Side-chain variants of a minibinder against glucose 1-dehydrogenase 1

Target sequence: MSKRLQGKIAFVTGAGSGIGEATALRFAEEGATVVLCGRRVEPLQGVQEKIIGFGGHAEIAVADVSDEQAYVSALEATAQRHGRLDILVNNAMAYTWGSIDTMSTADWHANFATTVDGTFFGTRTAMRLMKEQGGGSIVNIASICGLFGTAWMAGYSAAKAAVINFSRAAASEGAPNNIRCNVIIPGVVDTPATAGMLGDAKARTNTEKVIPMKRVGLPVELANAILFLASDEASYVTGASLAVDGGRGSDLYTVFD

Starting binder, 86 residues: SGFDSEGNKEFLKEFKKLFDKYRANDPFDEPLFAELSEMFSEYISKNHLTFSEEDFDPDMPEDSPLFQFGKYFFFLMDVAFDFSRR

A model of the two together, with the target as the first chain:
């Protein structure tokens, strides 16, 4: 059976944990060479070791995606080494908490620097590279908070909404050059970042009861959706937003106690 | 990490007192939830704390400041999302 990403060069940001790690593993299992991008080398080495352990191929690019020069240089170096860049996954993000009326301008910008600007930097460079090679696939990771404004999360919500709609514009511009751009919209996913909340039995129960499937998602479940959009199986899919949230975002659910 | 400061540890200790009070009450105590959210918001803003999923390791000690910030952040976000959908 053919591997779904055989011979593809994929660049995954935020690859050291959670959804990014699961995506990198799934991509490598399907025959891609995966460039693992993140701010800290040690988690990336851990993912690389797993990939090498099952016979896959992985390289490390230590970069903060909010640093335009660092991120652009990592993408260009990847294309130079391999002669191509087939897949970009913009998964890295940062967030802060606060009410609108007390949020500083600096904290407002912090919600945008990694999430929006990083997605823009990567998408722009990838589209330039992919245009030269005759196509490619970009998958941008948003959130259900980008579809529904969430109190105390106005900056994050705005940033994720920007990713969703920016990706539509990128898809429209890329389509003549066979460049696809799509969005994954995760719900609540069991990752190291959510482990503290989900490890609290009461909090987990309350979270899961408002999800139609009555459970949180696993990183591999998000990775499988990302893999589809990245692969040639999705050759006619561009400008799409795919919710992977157990039904949470589509349900008009009212909690009564 | 940058989350191990004594100020952060002291904040988390005080925040835990209010969090435990909230947990002991009716989960729909909106004034107490608003108090939690304002306390968290004020501290985050004053100290310019920014979080990324990349910062969290699978083996992170549960008593580490970053683990505790992540726990409270996602608890508050999940509850706030449900209030926004009501």
């Amino acid at each position: 059976m053919s591997k779904r990403l055989q011979g593809k060069i994929a660049f995954v940001t935020g690859a050291g944990s959670g959804i990014g790690e699961a995506t990198a593993l799934r991509f490598a299992e399907e025959g891609a060479t995966v460039v693992l991008c993140g701010r800290r080398v040690e988690p990336l080495q851990g993912v690389q070791e797993k990939i090498i352990g099952f016979g896959g191929h992985a390289e490390i690019a230590v970069a903060d995606v909010s640093d335009e020069q660092a991120y652009v240089s990592a993408l260009e170096a990847t294309a130079q080494r391999h002669g191509r860049l087939d897949i970009l996954v913009n998964n890295a993000m940062a967030y802060t908490w606060g009410s609108i009326d007390t949020m500083s301008t600096a904290d407002w910008h912090a919600n945008f620097a990694t999430t929006v600007d990083g997605t823009f930097f990567g998408t722009r460079t990838a589209m330039r590279l992919m245009k030269e090679q005759g196509g490619g696939s970009i998958v941008n990771i948003a959130s259900i908070c980008g579809l529904f404004g969430t109190a105390w999360m106005a900056g994050y919500s705005a940033a994720k909404a920007a990713v969703i709609n920016f990706s539509r514009a990128a898809a429209s511009e890329g389509a003549p050059n066979n460049i696809r751009c799509n969005v994954i919209i995760p719900g609540v996913v069991d990752t190291p970042a959510t482990a503290g909340m989900l490890g609290d039995a009461k909090a987990r129960t309350n979270t899961e009861k408002v999800i139609p499937m009555k459970r949180v998602g696993l990183p591999v479940e998000l990775a499988n959706a990302i893999l589809f959009l990245a692969s040639d199986e999705a050759s006619y899919v561009t400008g799409a937003s795919l919710a992977v949230d157990g039904g949470r975002g589509s349900d008009l659910y009212t909690v009564f106690d | 990490s940058g989350f191990d400061s004594e100020g952060n540890k002291e904040f988390l200790k005080e925040f835990k007192k209010l969090f435990d009070k909230y947990r002991a009450n009716d989960p729909f105590d909106e004034p107490l939830f608003a108090e939690l959210s304002e306390m968290f918001s004020e501290y985050i803003s004053k100290n310019h704390l920014t979080f990324s999923e990349e910062d969290f390791d699978p083996d992170m000690p549960e008593d580490s400041p970053l683990f505790q910030f992540g726990k409270y952040f996602f608890f508050l976000m999940d509850v706030a999302f449900d209030f926004s959908r009501r």

In the starting model, binder helix 2 lay against target W97 and W152, and the following loop brought acidic side chains to target R39 and R40. Helix 3 covered a nonpolar surface including target Y95, M153 and M197 and formed salt bridges with target R248. All structures and outcomes were computed, not measured, with each effect obtained by comparing predicted interfaces. Each design was made from, and compared with, the best so far, called the template.

1. S37A/D57P changed a helix 2 serine that touched target W152 and hydrogen-bonded through its backbone to target W97, and a loop aspartate paired with target R40. Modelled in complex, the variant was seemingly no different as a binder and was not kept. A37 retained both contacts, binder E38 gained hydrogen bonds to target S99 and W152, and P57 lost the salt bridge. That bridge may have been dispensable, or its loss offset.

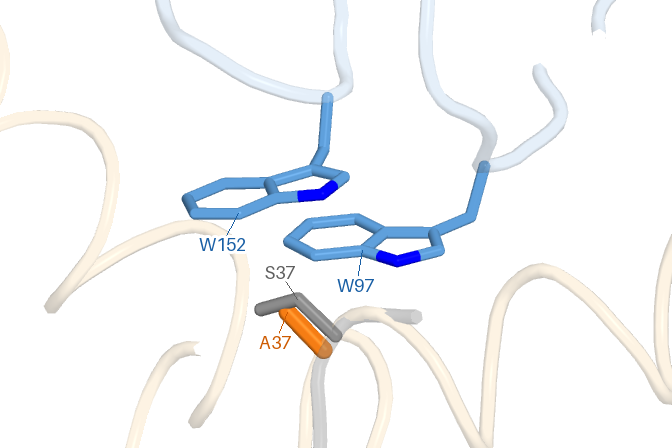
S37A beside target W97 and W152, with the old side chain gray, the new one orange and target residues blue. Here and below, any dashes link polar atoms that lie close in one sampled model; the description keeps to bonds found in a majority of the models.

2. F28H/F67K replaced a loop phenylalanine lacking steady target contact and a helix 3 phenylalanine resting on target A195 and G196. With these changes, predicted affinity held steady, and the template stayed. K67 still reached target G196, and binder K71 gained a salt bridge to target D200, perhaps compensating for the missing ring.

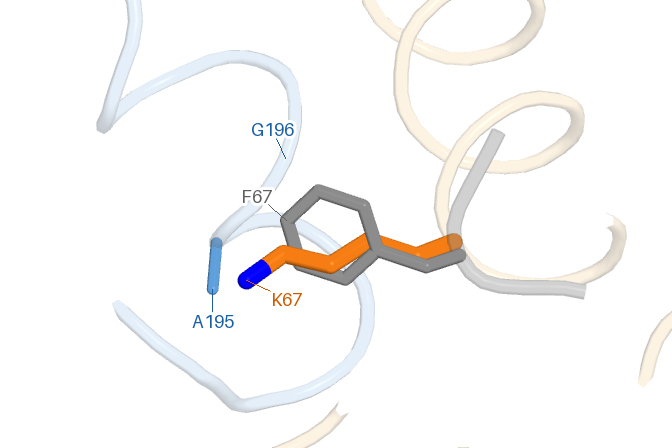
F67K with target A195 and G196.

3. F56D/F74Y altered a loop ring lying on target P192 and A193, and a helix 3 ring set among target Y95, A193, T194 and M197. Introducing the pair sharply lowered predicted affinity, and it was discarded. The binder could not be placed reliably, leaving its new contacts unknown. Burying a charge or a hydroxyl on these largely nonpolar surfaces was probably costly, though either change could have been responsible.

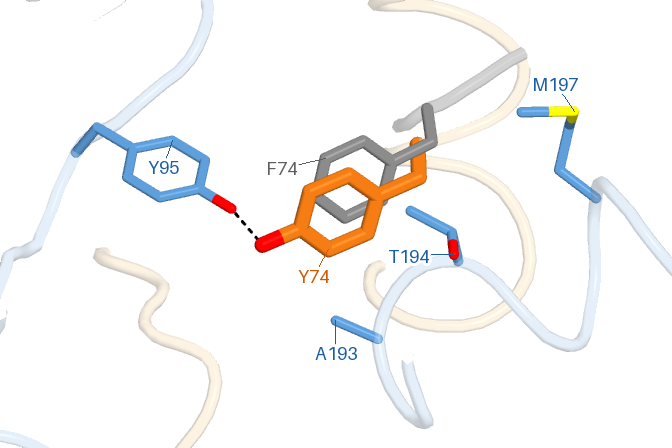
F74Y among target Y95, A193, T194 and M197.

4. F75Y/L76R changed helix 3 neighbours that touched target A203 and W97, respectively. With both in place, the binder was predicted to fall far short of the template, which was retained. No dependable binding geometry emerged. Forcing a charged arginine into the nonpolar packing around target W97 was a plausible cause, but the tyrosine was not tested alone.

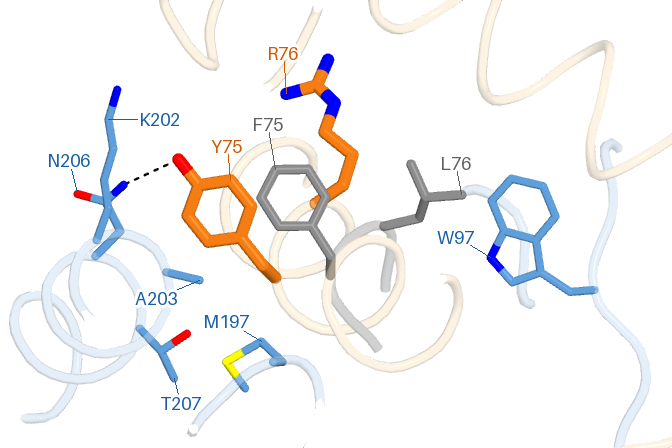
F75Y/L76R with target W97, M197, A203 and nearby residues.

5. R23V/E53T removed a helix 1 arginine that paired with target D200 but sat near the like-charged target K202, and a loop glutamate contacting target S17, M93 and A193. The modelled variant seemed to bind about as well and was not adopted. V23 leaned on target K202, while T53 kept only target M93 and A193. Losing an attraction and a repulsion together may have evened out.

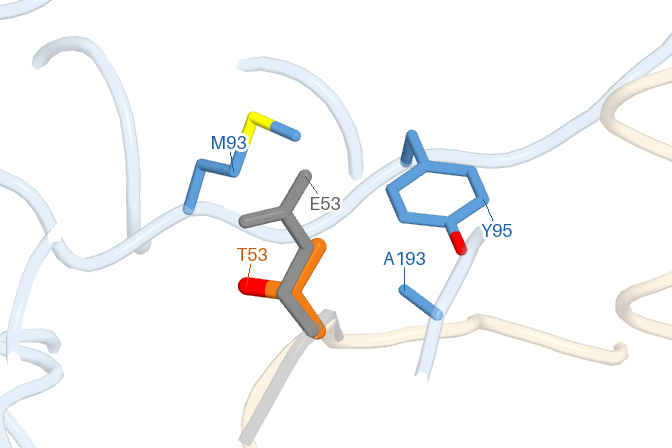
E53T with target M93, Y95 and A193.

6. F74L/F81S shrank two helix 3 residues, the first lying among target Y95, A193, T194 and M197, the second against target I144, F148, T150 and R248. Computed affinity fell, and the changes were dropped. L74 no longer reached target Y95 or A193, and S81 only grazed target T150 and R248. Reduced nonpolar packing at one or both positions was the likely reason.

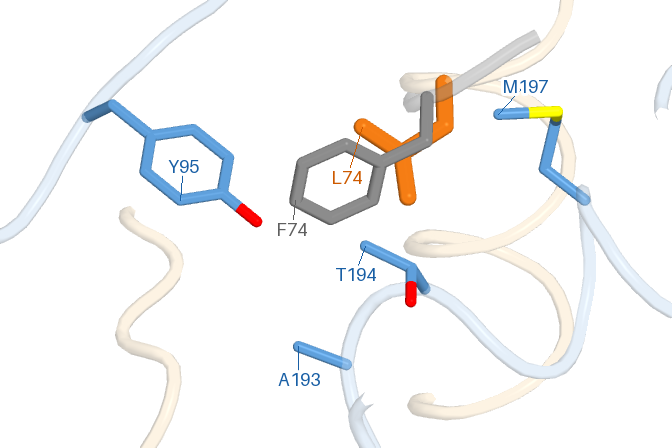
F74L among target Y95, A193, T194 and M197.

7. F40W/F81L enlarged the helix 2 ring on target W97 and replaced the ring in the patch around target I144 and F148. The binder appeared to match the template in the prediction, so the template stayed. W40 remained on target W97, and L81 held only target I144. A smaller nonpolar residue may have sufficed at position 81, unless W40 masked a loss.

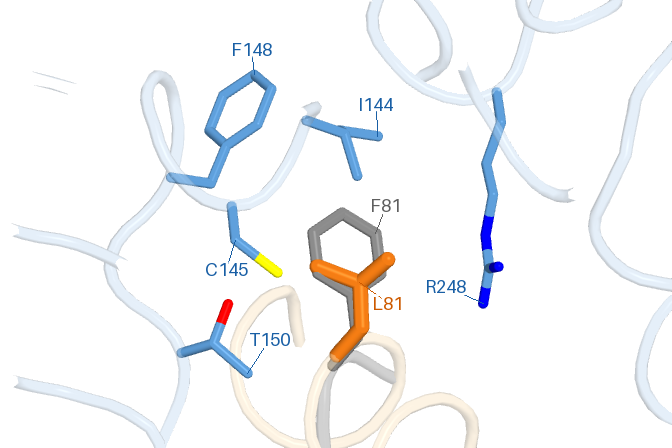
F81L with target I144, C145, F148, T150 and R248.

8. S45Q/E53D lengthened a helix 2 serine hydrogen-bonded to target D107 and shortened the loop glutamate on target M93 and A193. Introducing them raised predicted affinity, and this design became the template. Q45 lay against target G98 and T102, hydrogen-bonding to that threonine and the target S99 backbone. D53 kept its packing and exchanged a backbone hydrogen bond to target S17 for a bond to target Y95. Either new length may have positioned a polar group better.

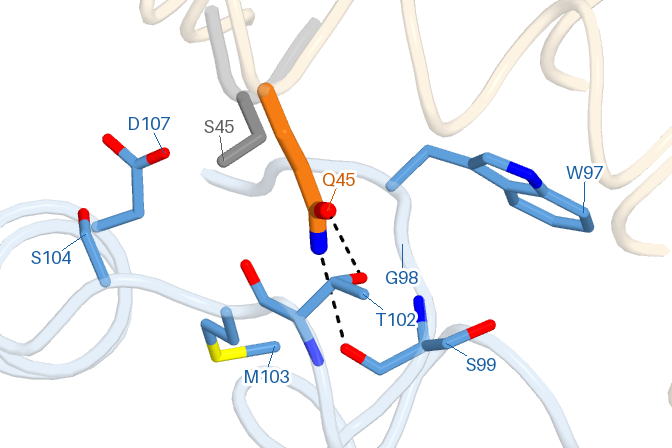
S45Q with target G98, S99, T102, D107 and their neighbours.

9. K71F/D82Q removed two helix 3 charges: a lysine on target G196, and an aspartate that touched target V210 and Y253 and paired with target R248. In the model, the variant seemed neither stronger nor weaker, and it was set aside. F71 additionally reached target M197 and D200, while Q82 met target V210 and F256 without the salt bridge. Added packing possibly balanced the lost charge pair.

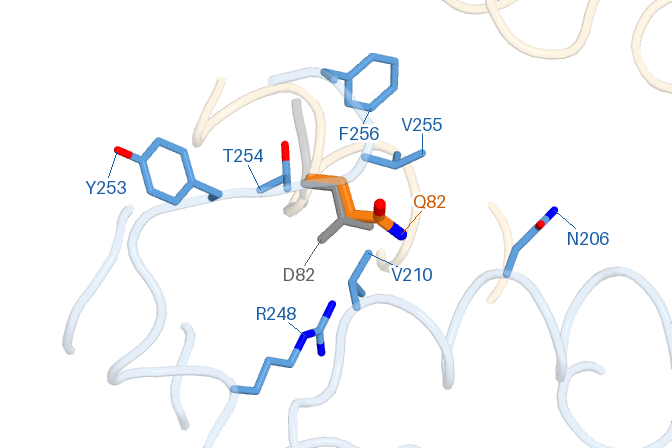
D82Q with target V210, R248, Y253, F256 and nearby residues.

10. R23M/S37A changed the arginine contacting target D200 and K202 and the serine beside target W97 and W152. With these introduced, expected affinity rose, and both were carried forward. M23 gave up the salt bridge and lay along target K202 and A203, while the binder N25 backbone bonded to that lysine. A37 kept its contacts, and binder E38 again bonded to target S99 and W152. A long, uncharged side chain may have suited the lysine's surroundings, since the E38 bonds had brought no net gain in design 1, but neither change was isolated.

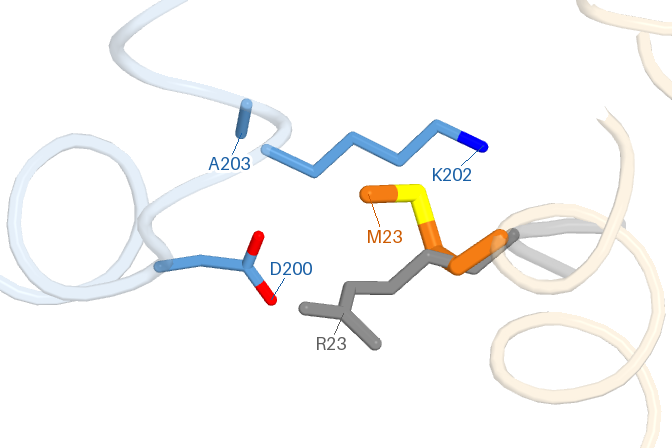
R23M with target D200, K202 and A203.

11. A34I/F83W enlarged residues in helices 2 and 3, neither in steady contact with the target. The resulting binder was predicted to outbind the template and replaced it. W83 settled against target A151 and W152, and I34 brushed the same target tryptophan. The larger indole probably covered surface that phenylalanine could not reach, although I34 may also have contributed.

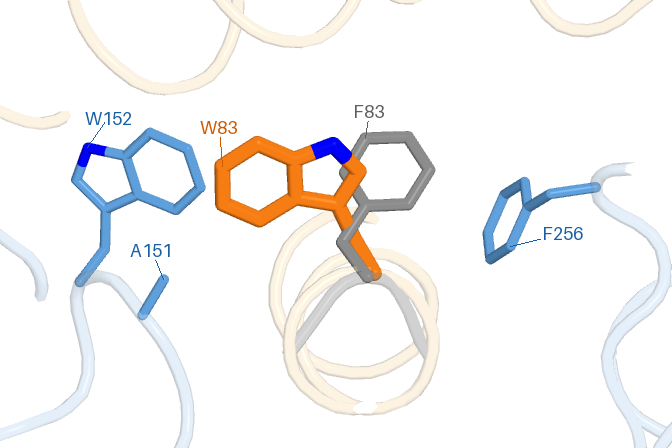
F83W with target A151, W152 and F256.

12. L76Y/R85Q changed the leucine on target W97 and a helix 3 arginine hydrogen-bonded to the backbone of target R248 and D251. Introducing the pair lowered computed affinity, and it was rejected. Y76 stayed on target W97, Q85 bonded instead to the target G149 backbone, and binder A37 and E38 lost their hydrogen bonds to the target. Glutamine may have lacked the necessary reach, or the bulkier tyrosine may have disturbed helix 2.

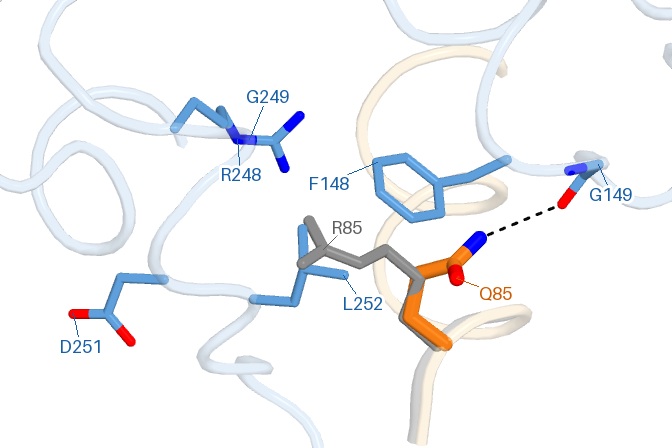
R85Q with target G149, R248, D251 and their neighbours.

13. V79M/D82S altered two helix 3 residues touching target F256, the aspartate also contacting target V210 and R248. The modelled variant was seemingly an equivalent binder and was not kept. Both new residues met target F256, and S82 hydrogen-bonded to target R248. As in design 9, this salt bridge looked dispensable, perhaps because binder D78 also paired with that arginine.

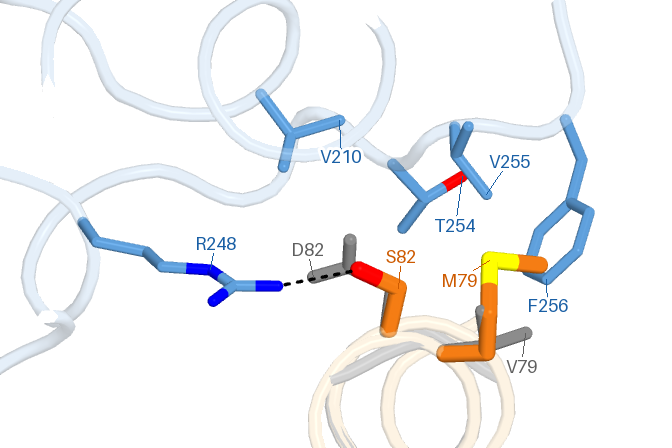
V79M/D82S with target V210, R248, T254, V255 and F256.

14. F56Y/M77F changed the loop ring on target P192 and A193 and a helix 3 methionine on target M153 and Y156. Predicted affinity remained level, and the template stood. Y56 preserved the ring's packing, and F77 additionally reached target C145 and T150. The contacts did not explain why this brought no gain.

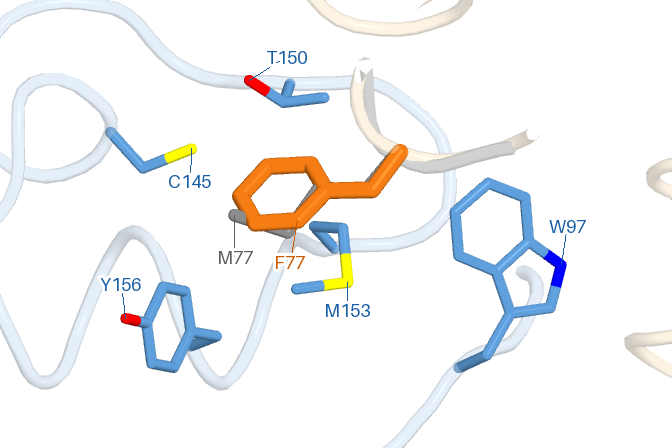
M77F with target W97, C145, T150, M153 and Y156.

15. F75M/V79L replaced helix 3 residues resting on target M197 and F256, respectively. With both in place, the binder was expected to perform about as well as the template, which was retained. M75 spread over target M197, D200 and A203, whereas L79 only skimmed target V255 and F256. These positions apparently tolerated nonpolar exchanges.

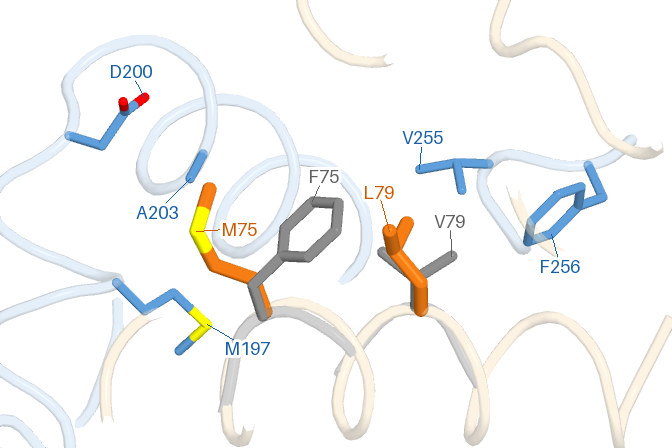
F75M/V79L with target M197, D200, A203, V255 and F256.

The best overall was design 11, carrying R23M/A34I/S37A/S45Q/E53D/F83W. Its interface was modelled with confidence, and it was predicted to bind far better than the starting binder.

Final binder: SGFDSEGNKEFLKEFKKLFDKYMANDPFDEPLFIELAEMFSEYIQKNHLTFSDEDFDPDMPEDSPLFQFGKYFFFLMDVAFDWSRR

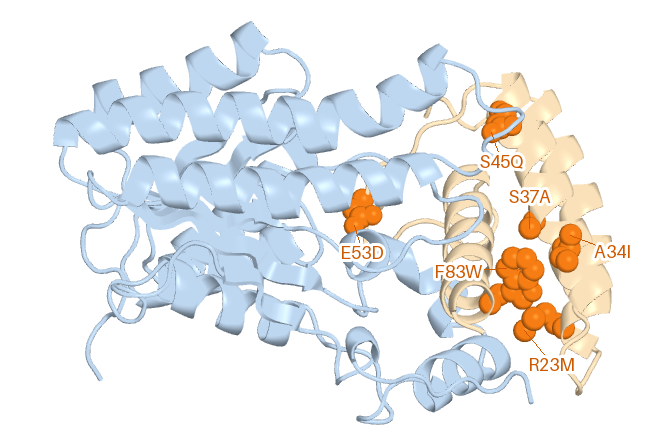
The final complex, with the target pale blue, the binder pale orange and side chains differing from the start as orange spheres.

Overall, the predictions favored a nonpolar core, with binder F40, F73 and L76 on target W97, F74 between target Y95 and M197, an aromatic residue at 56, and hydrophobic residues at 75, 77 and 81. Around it, the best design kept acidic residues facing target R39, R40 and R248, and binder R85 reaching the target backbone. Predicted gains came in pairs: glutamine at 45 with aspartate at 53 for hydrogen bonding, methionine at 23 beside target K202 with alanine at 37, and isoleucine at 34 with tryptophan at 83 around target W152. Binder positions 57, 67, 71, 79 and 82 appeared permissive. The predictions disfavored, also only as pairs, adding charge and polarity at 56/74 or 75/76, shrinking both 74 and 81, and combining tyrosine at 76 with glutamine at 85.